This page covers a nanobody designed against an ABM domain-containing protein from Pseudomonadota. ABM domains are small folds, best known from enzymes of antibiotic biosynthesis. The sequence here may be one domain of a longer protein.

Target sequence: MTAMNVVHMRVKPGKEDDYVRLHQEMDIRSMPGGRNFWLIRSGERSFVVVGEWDSLEAMANARPAMVANLDKLRPLLEDLGGGRGLTEPWSGEVSLHVKP

Starting nanobody: QVQLQESGGGLVQPGGSLRLSCAASGSIDLIYEMGWYRQPPGKQREWVATISIGGGTYYADSVKGRFAISRDNAKNTVYLQMNDLKPEDTAVYYCNAKTFRGSSWGQGTQVTVSS

Here is the predicted structure of the unmutated complex.
């Protein structure tokens, strides 16, 4: 069953281009069971990463690689505030997919 | 679910040191990072330091160079070494563990920096 992960991050002032460049350099196609990857710019320095996976198991197996990629990004991130730290994650199985 | 237990808080003079510990149990295989947060009196909880499962360490600007986060993987325990403590470091310190499904929090340990 399709699974997705979502991570909200805020980038330090002046680091937005470096942040996007690091994502462009990441080879997410090498992660077994990964389907699509989106980087959403949700504000001036606010970004949301969305990953689509074949299953929760595929996503869990990719955890070490995803953390290695996140570690490259962490120096560019600032605190989200409200006790959230550098990242605010969500994940789960897709319960409903409406296609045209 | 992940359970977290903090310890090591106390009263210390300015310029002193403390070491906090956070023991993790339960579904610890799901953790991708652990960290320390603090809530000063009358203020919102704020991020202090993070350690990833890959071993990278990250700090808020206010504590960089004074605090060091570390992990003992055999004990599933994360430490916060706090040096050169200042009155503004007074807070309840909370351990946090993040999984892709959400966060778990400890109950907190009080750190008071006072003459």
């Amino acid at each position: 069953m399709t699974a997705m992960n979502v991570v909200h991050m805020r980038v330090k002032p002046g680091k937005e281009d470096d942040y996007v460049r690091l994502h462009q350099e990441m080879d997410i196609r090498s992660m077994p069971g990964g389907r699509n990857f989106w980087l959403i710019r949700s504000g001036e320095r606010s970004f949301v990463v969305v990953g689509e996976w074949d299953s929760l198991e595929a996503m869990a197996n990719a955890r070490p690689a995803m953390v290695a990629n996140l570690d490259k990004l962490r120096p560019l991130l600032e605190d989200l505030g409200g006790g959230r730290g550098l990242t605010e994650p969500w994940s789960g199985e897709v319960s409903l997919h409406v296609k045209p | 679910q992940v359970q977290l237990q903090e310890s090591g808080g106390g009263l210390v003079q300015p310029g002193g040191s403390l070491r906090l510990s956070c023991a993790a149990s339960g579904s610890i295989d799901l953790i991708y990072e652990m960290g320390w947060y603090r809530q000063p009196p009358g203020k919102q909880r704020e991020w202090v330091a993070t350690i990833s499962i890959g071993g990278g360490t990250y700090y808020a600007d206010s504590v960089k160079g004074r605090f060091a986060i570390s992990r003992d993987n055999a004990k599933n325990t994360v430490y916060l070494q706090m040096n050169d403590l200042k009155p503004e470091d007074t807070a309840v310190y909370y351990c946090n563990a993040k999984t892709f499904r959400g966060s778990s929090w400890g109950q907190g340990t009080q750190v008071t920096v006072s003459s």

Numbering is sequential along each chain, so nanobody positions do not follow an antibody scheme.

The site combines a helical surface with a neighbouring loop and strand. The helical part offers greasy side chains (Met66, Val67, Leu70) among charged ones (Arg63, Asp71, Arg74). Beside it lie a glycine-rich loop, from Gly81 to Gly85, and a strand edge at Pro89 and Ser91. In the starting design, CDR1 and CDR2 covered the helical surface, with binder Glu33 in a salt bridge to target Arg74. CDR3 lay towards Arg84 and Ser91, and the framework residues Tyr37, Arg45 and Trp47 met the loop.

Everything below is computed, not measured: the complexes were modelled, and each edit's effect on binding was predicted by scoring the modelled interface. Each step was compared with the running best, which at first was the starting design.

## Step 1: G54S

Gly54 sits in CDR2, above the helical surface. It made only slight contact with target Val67 and Asp71. The edit gave it a small polar side chain.

The short version for G54S: likely no change. The starting design stayed the running best.

In the model, Ser54 formed a hydrogen bond to Asp71. Binder Ser52 already bonded to that same residue, so the extra bond may have been largely redundant.

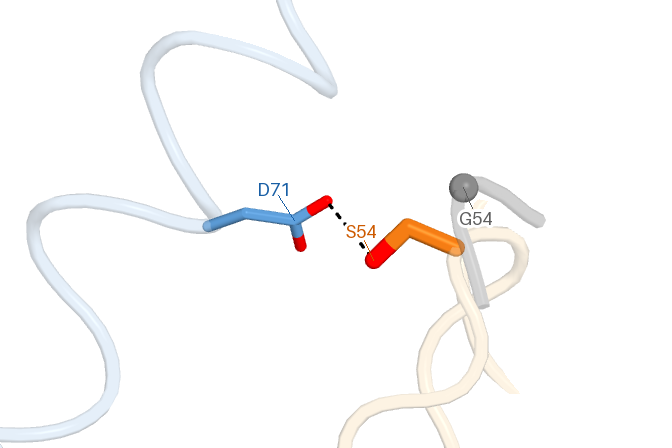
G54S in CDR2, with the old residue in gray, the new one in orange and target Asp71 in blue. Throughout, dashed lines are the polar contacts of just the one model drawn; only those that persist from model to model count as bonds in the text.

## Step 2: K98N

Lys98 is in CDR3, where its side chain hydrogen-bonded to the backbone of target Arg84. The edit replaced a long, charged side chain with a short, neutral one.

The predicted binding outcome for K98N, with the running best as the point of comparison, was a loss. The edit was not kept.

Asn98 rested against Pro89 instead, and the bond to Arg84 was gone. Binder Tyr58, some way off, also lost its packing on Pro75. The likely reason is reach: asparagine is probably too short to replace what lysine did here.

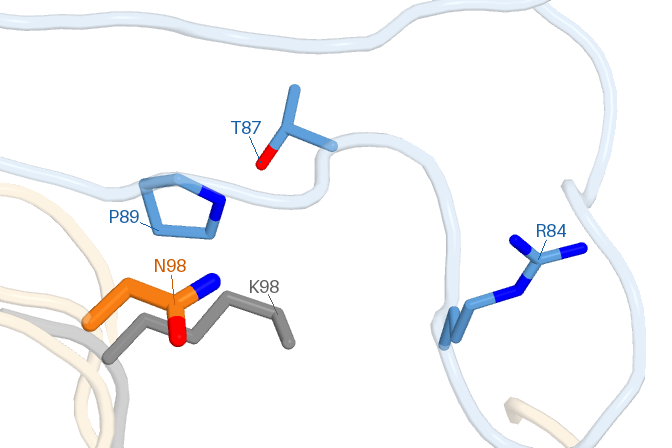
K98N in CDR3, shown with target Arg84, Thr87 and Pro89.

## Step 3: S52R

Ser52, in CDR2, hydrogen-bonded to target Asp71. The edit put a long, positively charged side chain in its place. On charge alone, arginine might seem a good partner for an aspartate.

Predicted affinity for the S52R variant went down, and by a large margin. Ser52 was retained.

The model gave no reliable placement for the variant, so there were no new contacts to read. Arginine is far bulkier than serine, and a lack of room is a plausible cause.

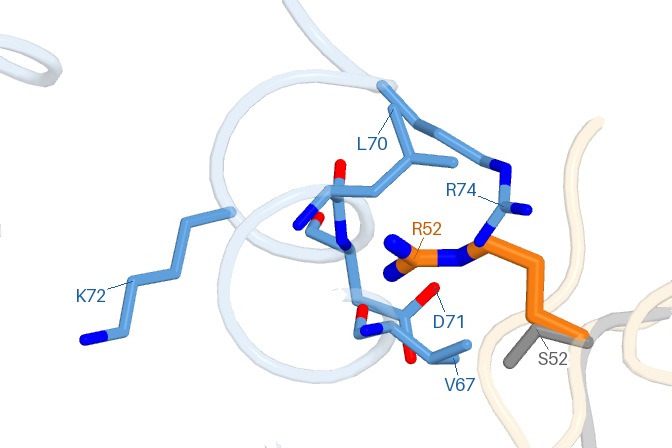
S52R laid onto the earlier design's pose, near target Val67, Leu70, Asp71, Lys72 and Arg74.

## Step 4: S52N

The same serine was edited again, this time to asparagine, which is neutral, polar and only modestly larger. The contact at stake was still the hydrogen bond to Asp71.

The short version for S52N: likely much worse binding. The running best was unchanged.

Again the modelled complex could not be trusted in its details. Asparagine can hydrogen-bond, so polarity alone does not account for the drop. Its extra size may matter, but no contacts were available to confirm that.

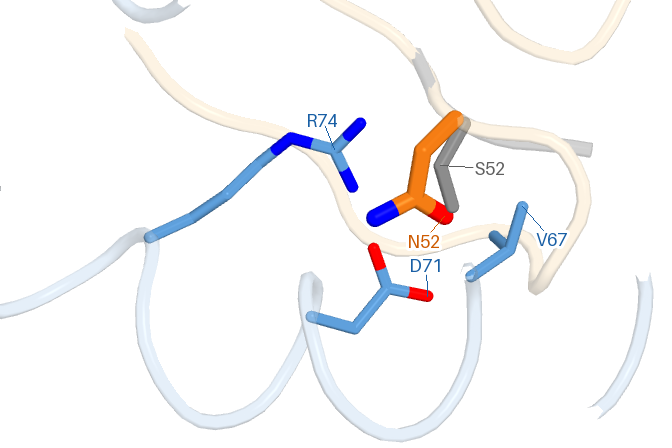
S52N laid onto the earlier design's pose, beside target Val67, Asp71 and Arg74.

## Step 5: S52Q

Glutamine was tried at position 52 next. It is longer than asparagine, still neutral, and also able to hydrogen-bond. Ser52 and its bond to Asp71 were again what it replaced.

The predicted binding outcome for S52Q, with the running best as the point of comparison, was a heavy loss. Serine stayed.

No dependable interface came out of the model here either. Arginine, asparagine and glutamine differ in charge and length, but all are larger than serine. That fits a tight spot, though it remains an inference.

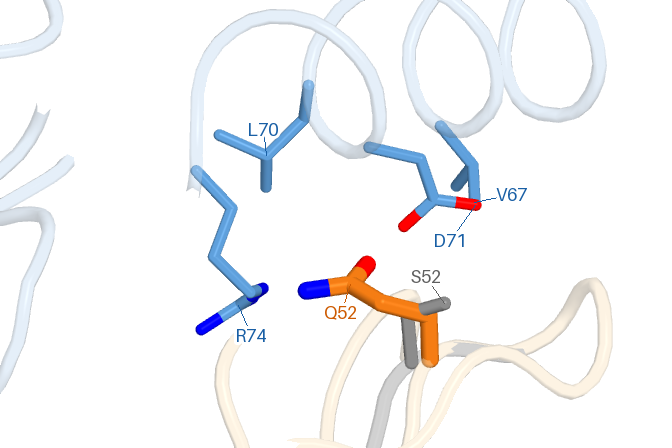
S52Q in CDR2, with target Val67, Leu70, Asp71 and Arg74.

## Step 6: L30G

Leu30 is in CDR1 and only grazed target Arg63. The edit removed its side chain altogether.

Predicted affinity for the L30G variant went up. The edit was carried forward, and the design with Gly30 became the running best.

Gly30 still just brushed Arg63. Elsewhere, the backbone of Trp47 gained a hydrogen bond to Asp79, Tyr58 now packed on Asp71, and Lys98 added a bond to the backbone of Thr87. Tyr32 lost its packing on Pro89. A greasy leucine with little to pack against was probably of small value here.

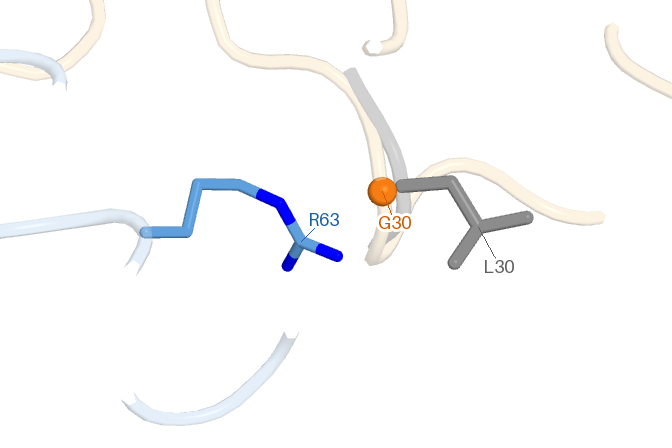
L30G in CDR1, next to target Arg63.

## Step 7: F100Y

Phe100, in CDR3, packed on target Arg63 and Met66, while its backbone hydrogen-bonded to Ser91. The edit kept the aromatic ring and added a hydroxyl group.

The short version for F100Y: likely worse binding. Phe100 stayed in the running best.

Tyr100 shifted its packing to Leu56, Met59 and Arg63, and kept only part of its bonding to Ser91. The Trp47 bond to Asp79 and the Lys98 bonds to the backbones of Arg84 and Thr87 also disappeared. The added polar group may suit this partly greasy surface poorly.

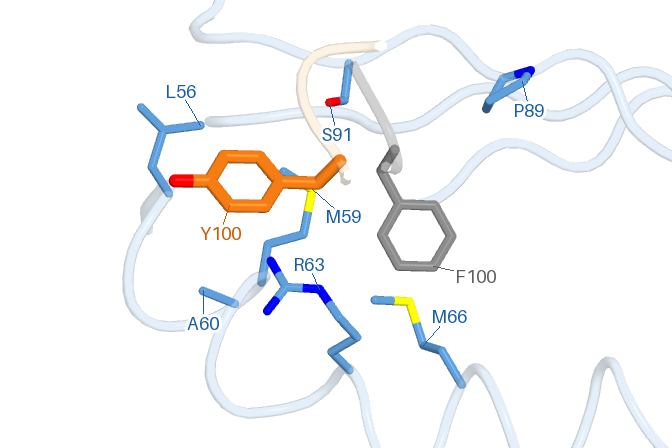
F100Y in CDR3, with target Leu56, Met59, Ala60, Arg63, Met66, Pro89 and Ser91.

## Step 8: Y58R

Tyr58, in CDR2, packed on target Asp71, Arg74 and Pro75, and its side chain hydrogen-bonded to the backbone of Asp71. The edit swapped the aromatic ring for a long, positively charged chain.

The predicted binding outcome for Y58R, with the running best as the point of comparison, was a large loss. The edit was dropped.

The variant's binding pose was too uncertain to assign contacts. Losing the ring and placing a positive charge near Arg74 could both have hurt.

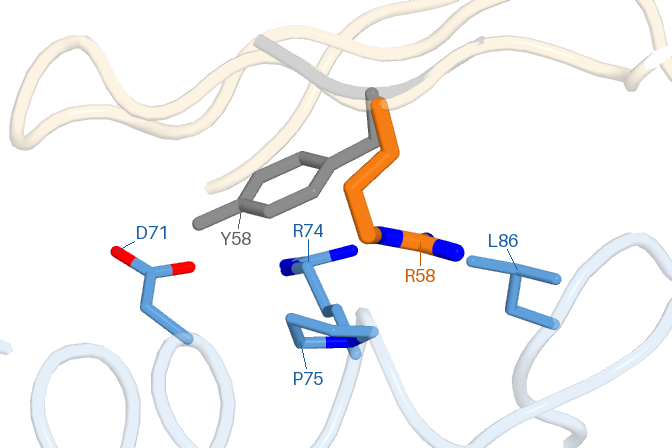
Y58R laid onto the earlier design's pose, near target Asp71, Arg74, Pro75 and Leu86.

## Step 9: Y32K

Tyr32, in CDR1, packed on target Arg63, Val67 and Leu70 and hydrogen-bonded to Thr87. The edit introduced a flexible, positively charged side chain.

Predicted affinity for the Y32K variant went down sharply. Tyr32 was kept.

Lys32 still packed on Arg63 and Val67, but the contact with Leu70 and the bond to Thr87 were lost. A likely problem is the new positive charge, which sits close to that of Arg63.

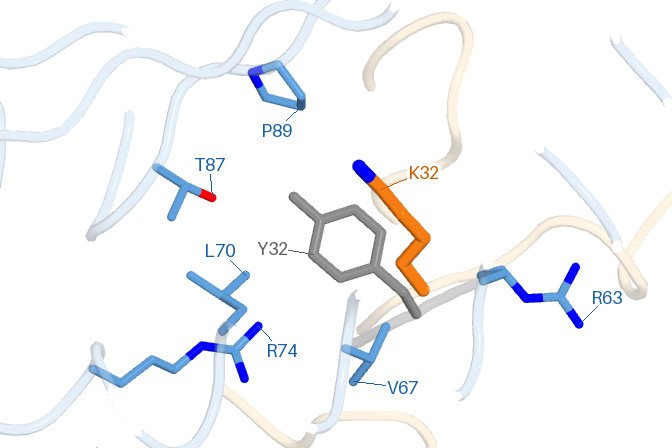
Y32K in CDR1, with target Arg63, Val67, Leu70, Arg74, Thr87 and Pro89.

## Step 10: G30F

Position 30 came up again, now holding the glycine from step 6, which lay lightly against Arg63. The edit put a large aromatic side chain there.

The short version for G30F: likely worse binding. Gly30 remained in the running best.

For all its size, Phe30 made no more than glancing contact with Arg63. As with the original leucine, a greasy side chain seems to find too little here to pack against.

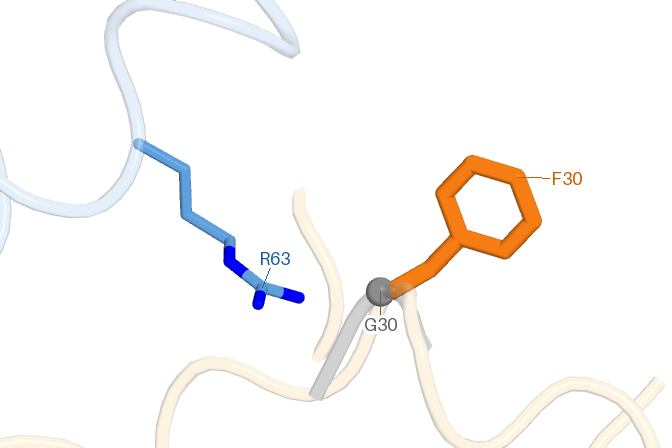
G30F in CDR1, beside target Arg63.

## Step 11: Y32V

This edit put a small, greasy valine in place of Tyr32. At stake, as in step 9, were the packing on Arg63, Val67 and Leu70 and the bond to Thr87.

The predicted binding outcome for Y32V, with the running best as the point of comparison, was a wash. Tyrosine stayed.

Val32 packed on Arg63 and Val67, the same target residues that Lys32 had touched. Tyr58 gained a hydrogen bond to Asp71, and Lys98 one to Thr87. Since valine also lost the tyrosine's bond, that loss is unlikely to explain lysine's poor result; charge is the better candidate.

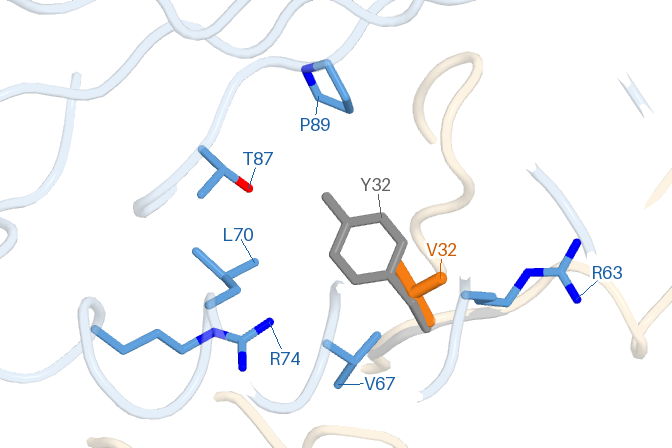
Y32V in CDR1, shown with target Arg63, Val67, Leu70, Arg74, Thr87 and Pro89.

## Step 12: R101G

Arg101, in CDR3, made only faint contact with target Leu56, Ser91 and Gly92. The edit removed its long, charged side chain.

Predicted affinity for the R101G variant stayed about the same. Arg101 was kept.

The backbone of Gly101 hydrogen-bonded to Ser91, and Tyr32 regained packing on Pro89. Against that, Trp47 lost its bond to Asp79 and Tyr58 its packing on Asp71. The arginine side chain was hardly engaged, so removing it probably cost little.

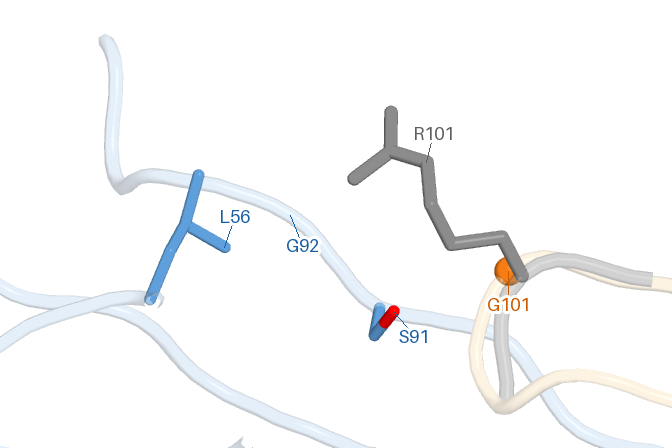
R101G in CDR3, near target Leu56, Ser91 and Gly92.

## Step 13: Y58F

Tyr58 packed on target Asp71, Arg74 and Pro75, with a side-chain hydrogen bond to the backbone of Asp71. The edit removed only the hydroxyl group and kept the ring.

The short version for Y58F: likely much better binding. It was carried forward, so the running best now held Gly30 and Phe58.

Phe58 packed on the same target residues, without the hydrogen bond. The ring therefore looks like the useful part of this side chain, and the hydroxyl may have cost more to bury than its bond returned.

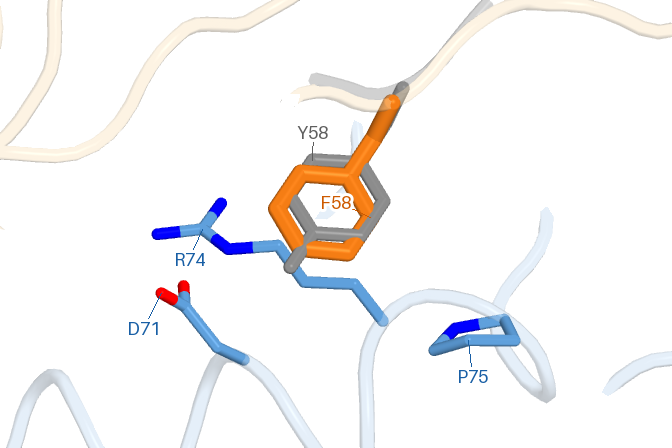
Y58F in CDR2, against target Asp71, Arg74 and Pro75.

## Step 14: G30H

Gly30, still only skimming Arg63, was edited to histidine, a polar aromatic residue.

The predicted binding outcome for G30H, with the running best as the point of comparison, was a wash. Glycine stayed.

His30 touched Arg63 no more firmly. Phe100 lost its packing on Met66 and its paired backbone bonding with Ser91. Histidine's polarity may make it easier to tolerate than leucine or phenylalanine at a position with so little contact.

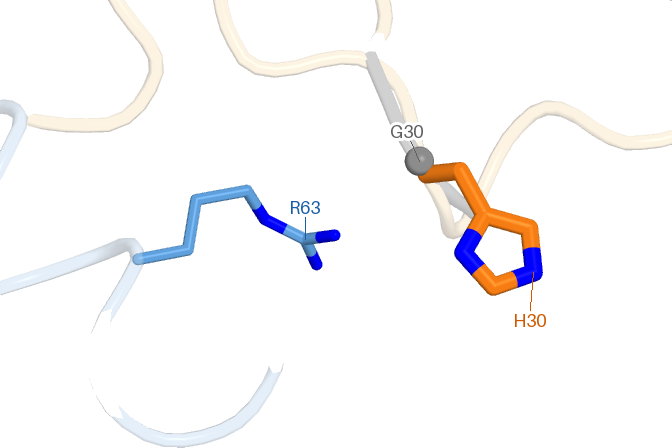
G30H in CDR1, with target Arg63.

## Step 15: I53L

Ile53, in CDR2, packed on target Arg63 and Val67. The edit exchanged it for leucine, which is equally greasy and the same size but differently branched.

Predicted affinity for the I53L variant stayed about the same. Isoleucine was kept.

Leu53 held both contacts and added packing on Pro64. The two side chains are so alike that a neutral result is unsurprising.

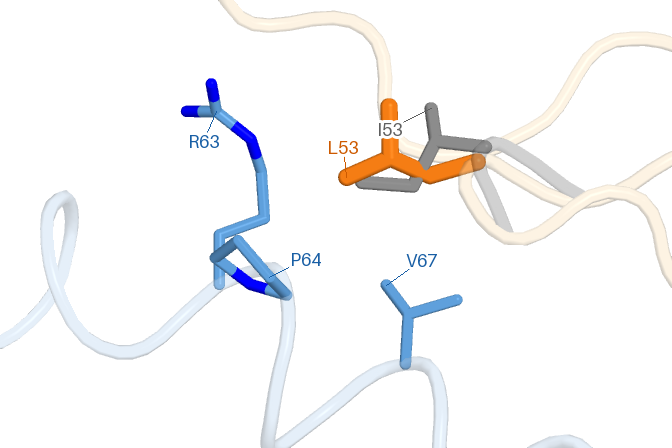
I53L in CDR2, near target Arg63, Pro64 and Val67.

## Step 16: R101E

Arg101 lightly touched target Ser91 and Gly92. This edit reversed its charge.

The short version for R101E: likely no change. Arg101 stayed in place.

Glu101 had only a faint contact with Ser91, while Phe100 gained packing on Met59. Together with R101G, this suggests that neither the side chain nor its charge mattered much here.

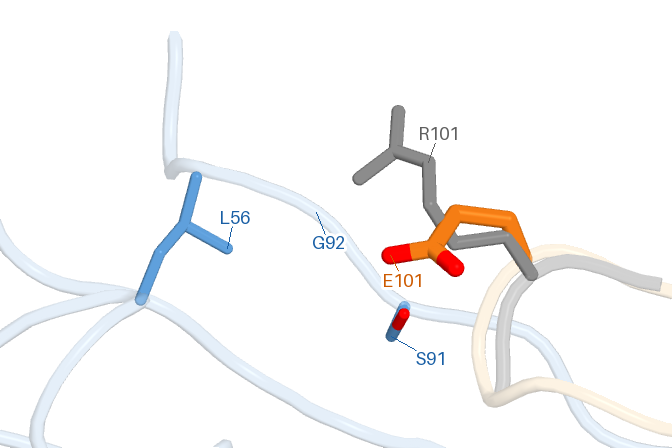
R101E in CDR3, with target Leu56, Ser91 and Gly92.

## Step 17: D29L, Y32M, G54Q and T99F

These edits were made together. Asp29 hydrogen-bonded to Arg63 through its backbone, and Tyr32 packed on Arg63 and Val67. Gly54 just reached Val67, and Thr99 only touched Pro89.

The predicted binding outcome for the combined variant, with the running best as the point of comparison, was a gain. All of these edits were carried forward.

Leu29 kept the backbone bond, Met32 kept the packing, and Phe99 still only touched Pro89. The clearest local change was at Gln54, whose side chain hydrogen-bonded to the backbone of Pro64 and packed on Val67 and Ala68. Elsewhere, Lys98 gained a bond to Thr87 and packing on Pro89, Gln44 packed on Gly82, and Phe100 lost its paired backbone bonding with Ser91. Gln54 is a plausible contributor, but the step cannot divide the credit.

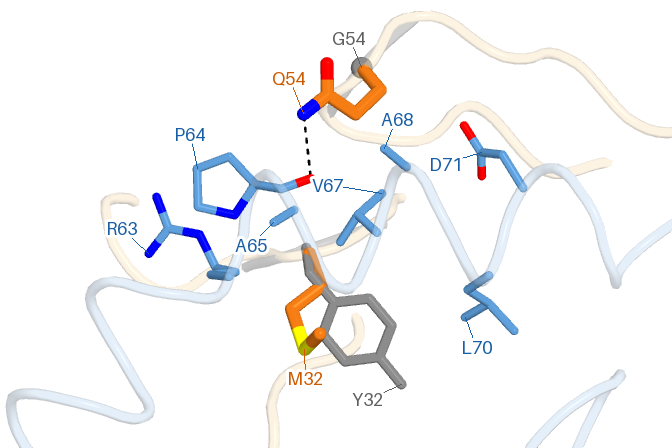
Y32M and G54Q from the combined variant, with target Arg63, Pro64, Ala65, Val67, Ala68, Leu70 and Asp71.

## Step 18: L29P, G30Q, K98R and F99W

This was another combined variant. Leu29 held the backbone bond to Arg63, Gly30 barely met that residue, and Phe99 lightly touched Pro89. Lys98 was the busiest: its side chain hydrogen-bonded to Thr87 and to the backbones of Arg84 and Thr87, and it packed on Pro89.

Predicted affinity for the combined variant went down by a wide margin. None of these edits was kept.

No placement was firm enough to show what replaced the old contacts. Proline's rigidity in CDR1 or arginine's extra bulk at position 98 could have contributed, but nothing here separates the edits.

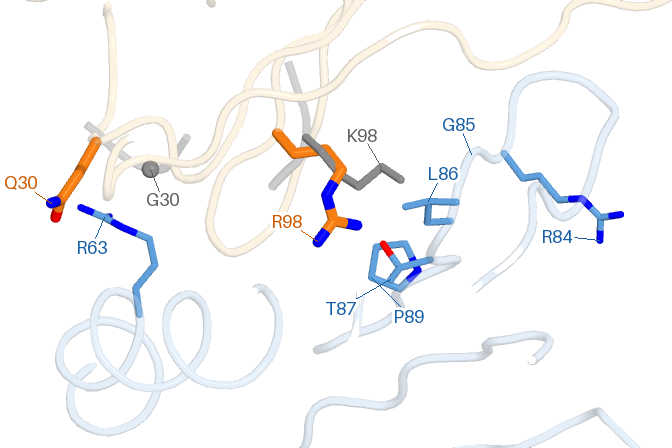
K98R and G30Q from the combined variant, laid onto the earlier design's pose with target Arg63, Arg84, Gly85, Leu86, Thr87 and Pro89.

## The overall best

The best design was the one from step 17, carrying L30G, Y58F, D29L, Y32M, G54Q and T99F. It was predicted to bind far better than the starting design, with a confidently modelled interface. Whether it really binds is unknown.

Final nanobody: QVQLQESGGGLVQPGGSLRLSCAASGSILGIMEMGWYRQPPGKQREWVATISIQGGTFYADSVKGRFAISRDNAKNTVYLQMNDLKPEDTAVYYCNAKFFRGSSWGQGTQVTVSS

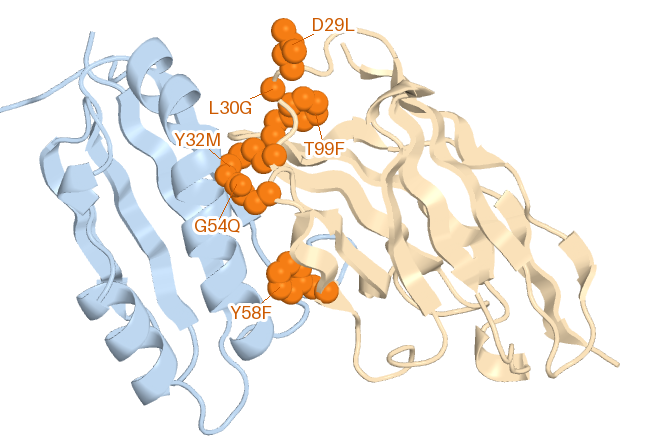
The whole final complex, with the target in pale blue, the binder in pale orange and the side chains changed from the start as orange spheres.

## What this target wants from a binder

On the helical surface, the predictions favor an aromatic, non-polar side chain at binder position 58, against Asp71, Arg74 and Pro75. Phenylalanine did best, and arginine fared badly. Position 52 should stay serine, beside Asp71, since every larger replacement tried was predicted to be much worse. Position 53 wants a greasy residue facing Arg63 and Val67, and isoleucine and leucine served equally well.

Position 32 tolerates uncharged side chains that pack on Arg63 and Val67, but lysine is best avoided. At position 54, serine was neutral, while glutamine made more contacts within a successful combination, so its own value is unproven. Glycine is a sound choice at position 30, where leucine and phenylalanine looked worse and histidine neutral.

In CDR3, lysine at position 98 is favored for its reach to Arg84 and Thr87. Asparagine was worse, and arginine was tested only in a failed combination. Phenylalanine at position 100 was preferred to tyrosine, while position 101 appears free to vary.

The unchanged contacts also deserve care: Glu33 with Arg74, and Tyr37, Arg45 and Trp47 along the glycine-rich loop. They were never tested by edits, so their importance is inferred from the model alone. Binder Lys64 sits near target Lys12, a like-charge pairing that remains an untested weak point.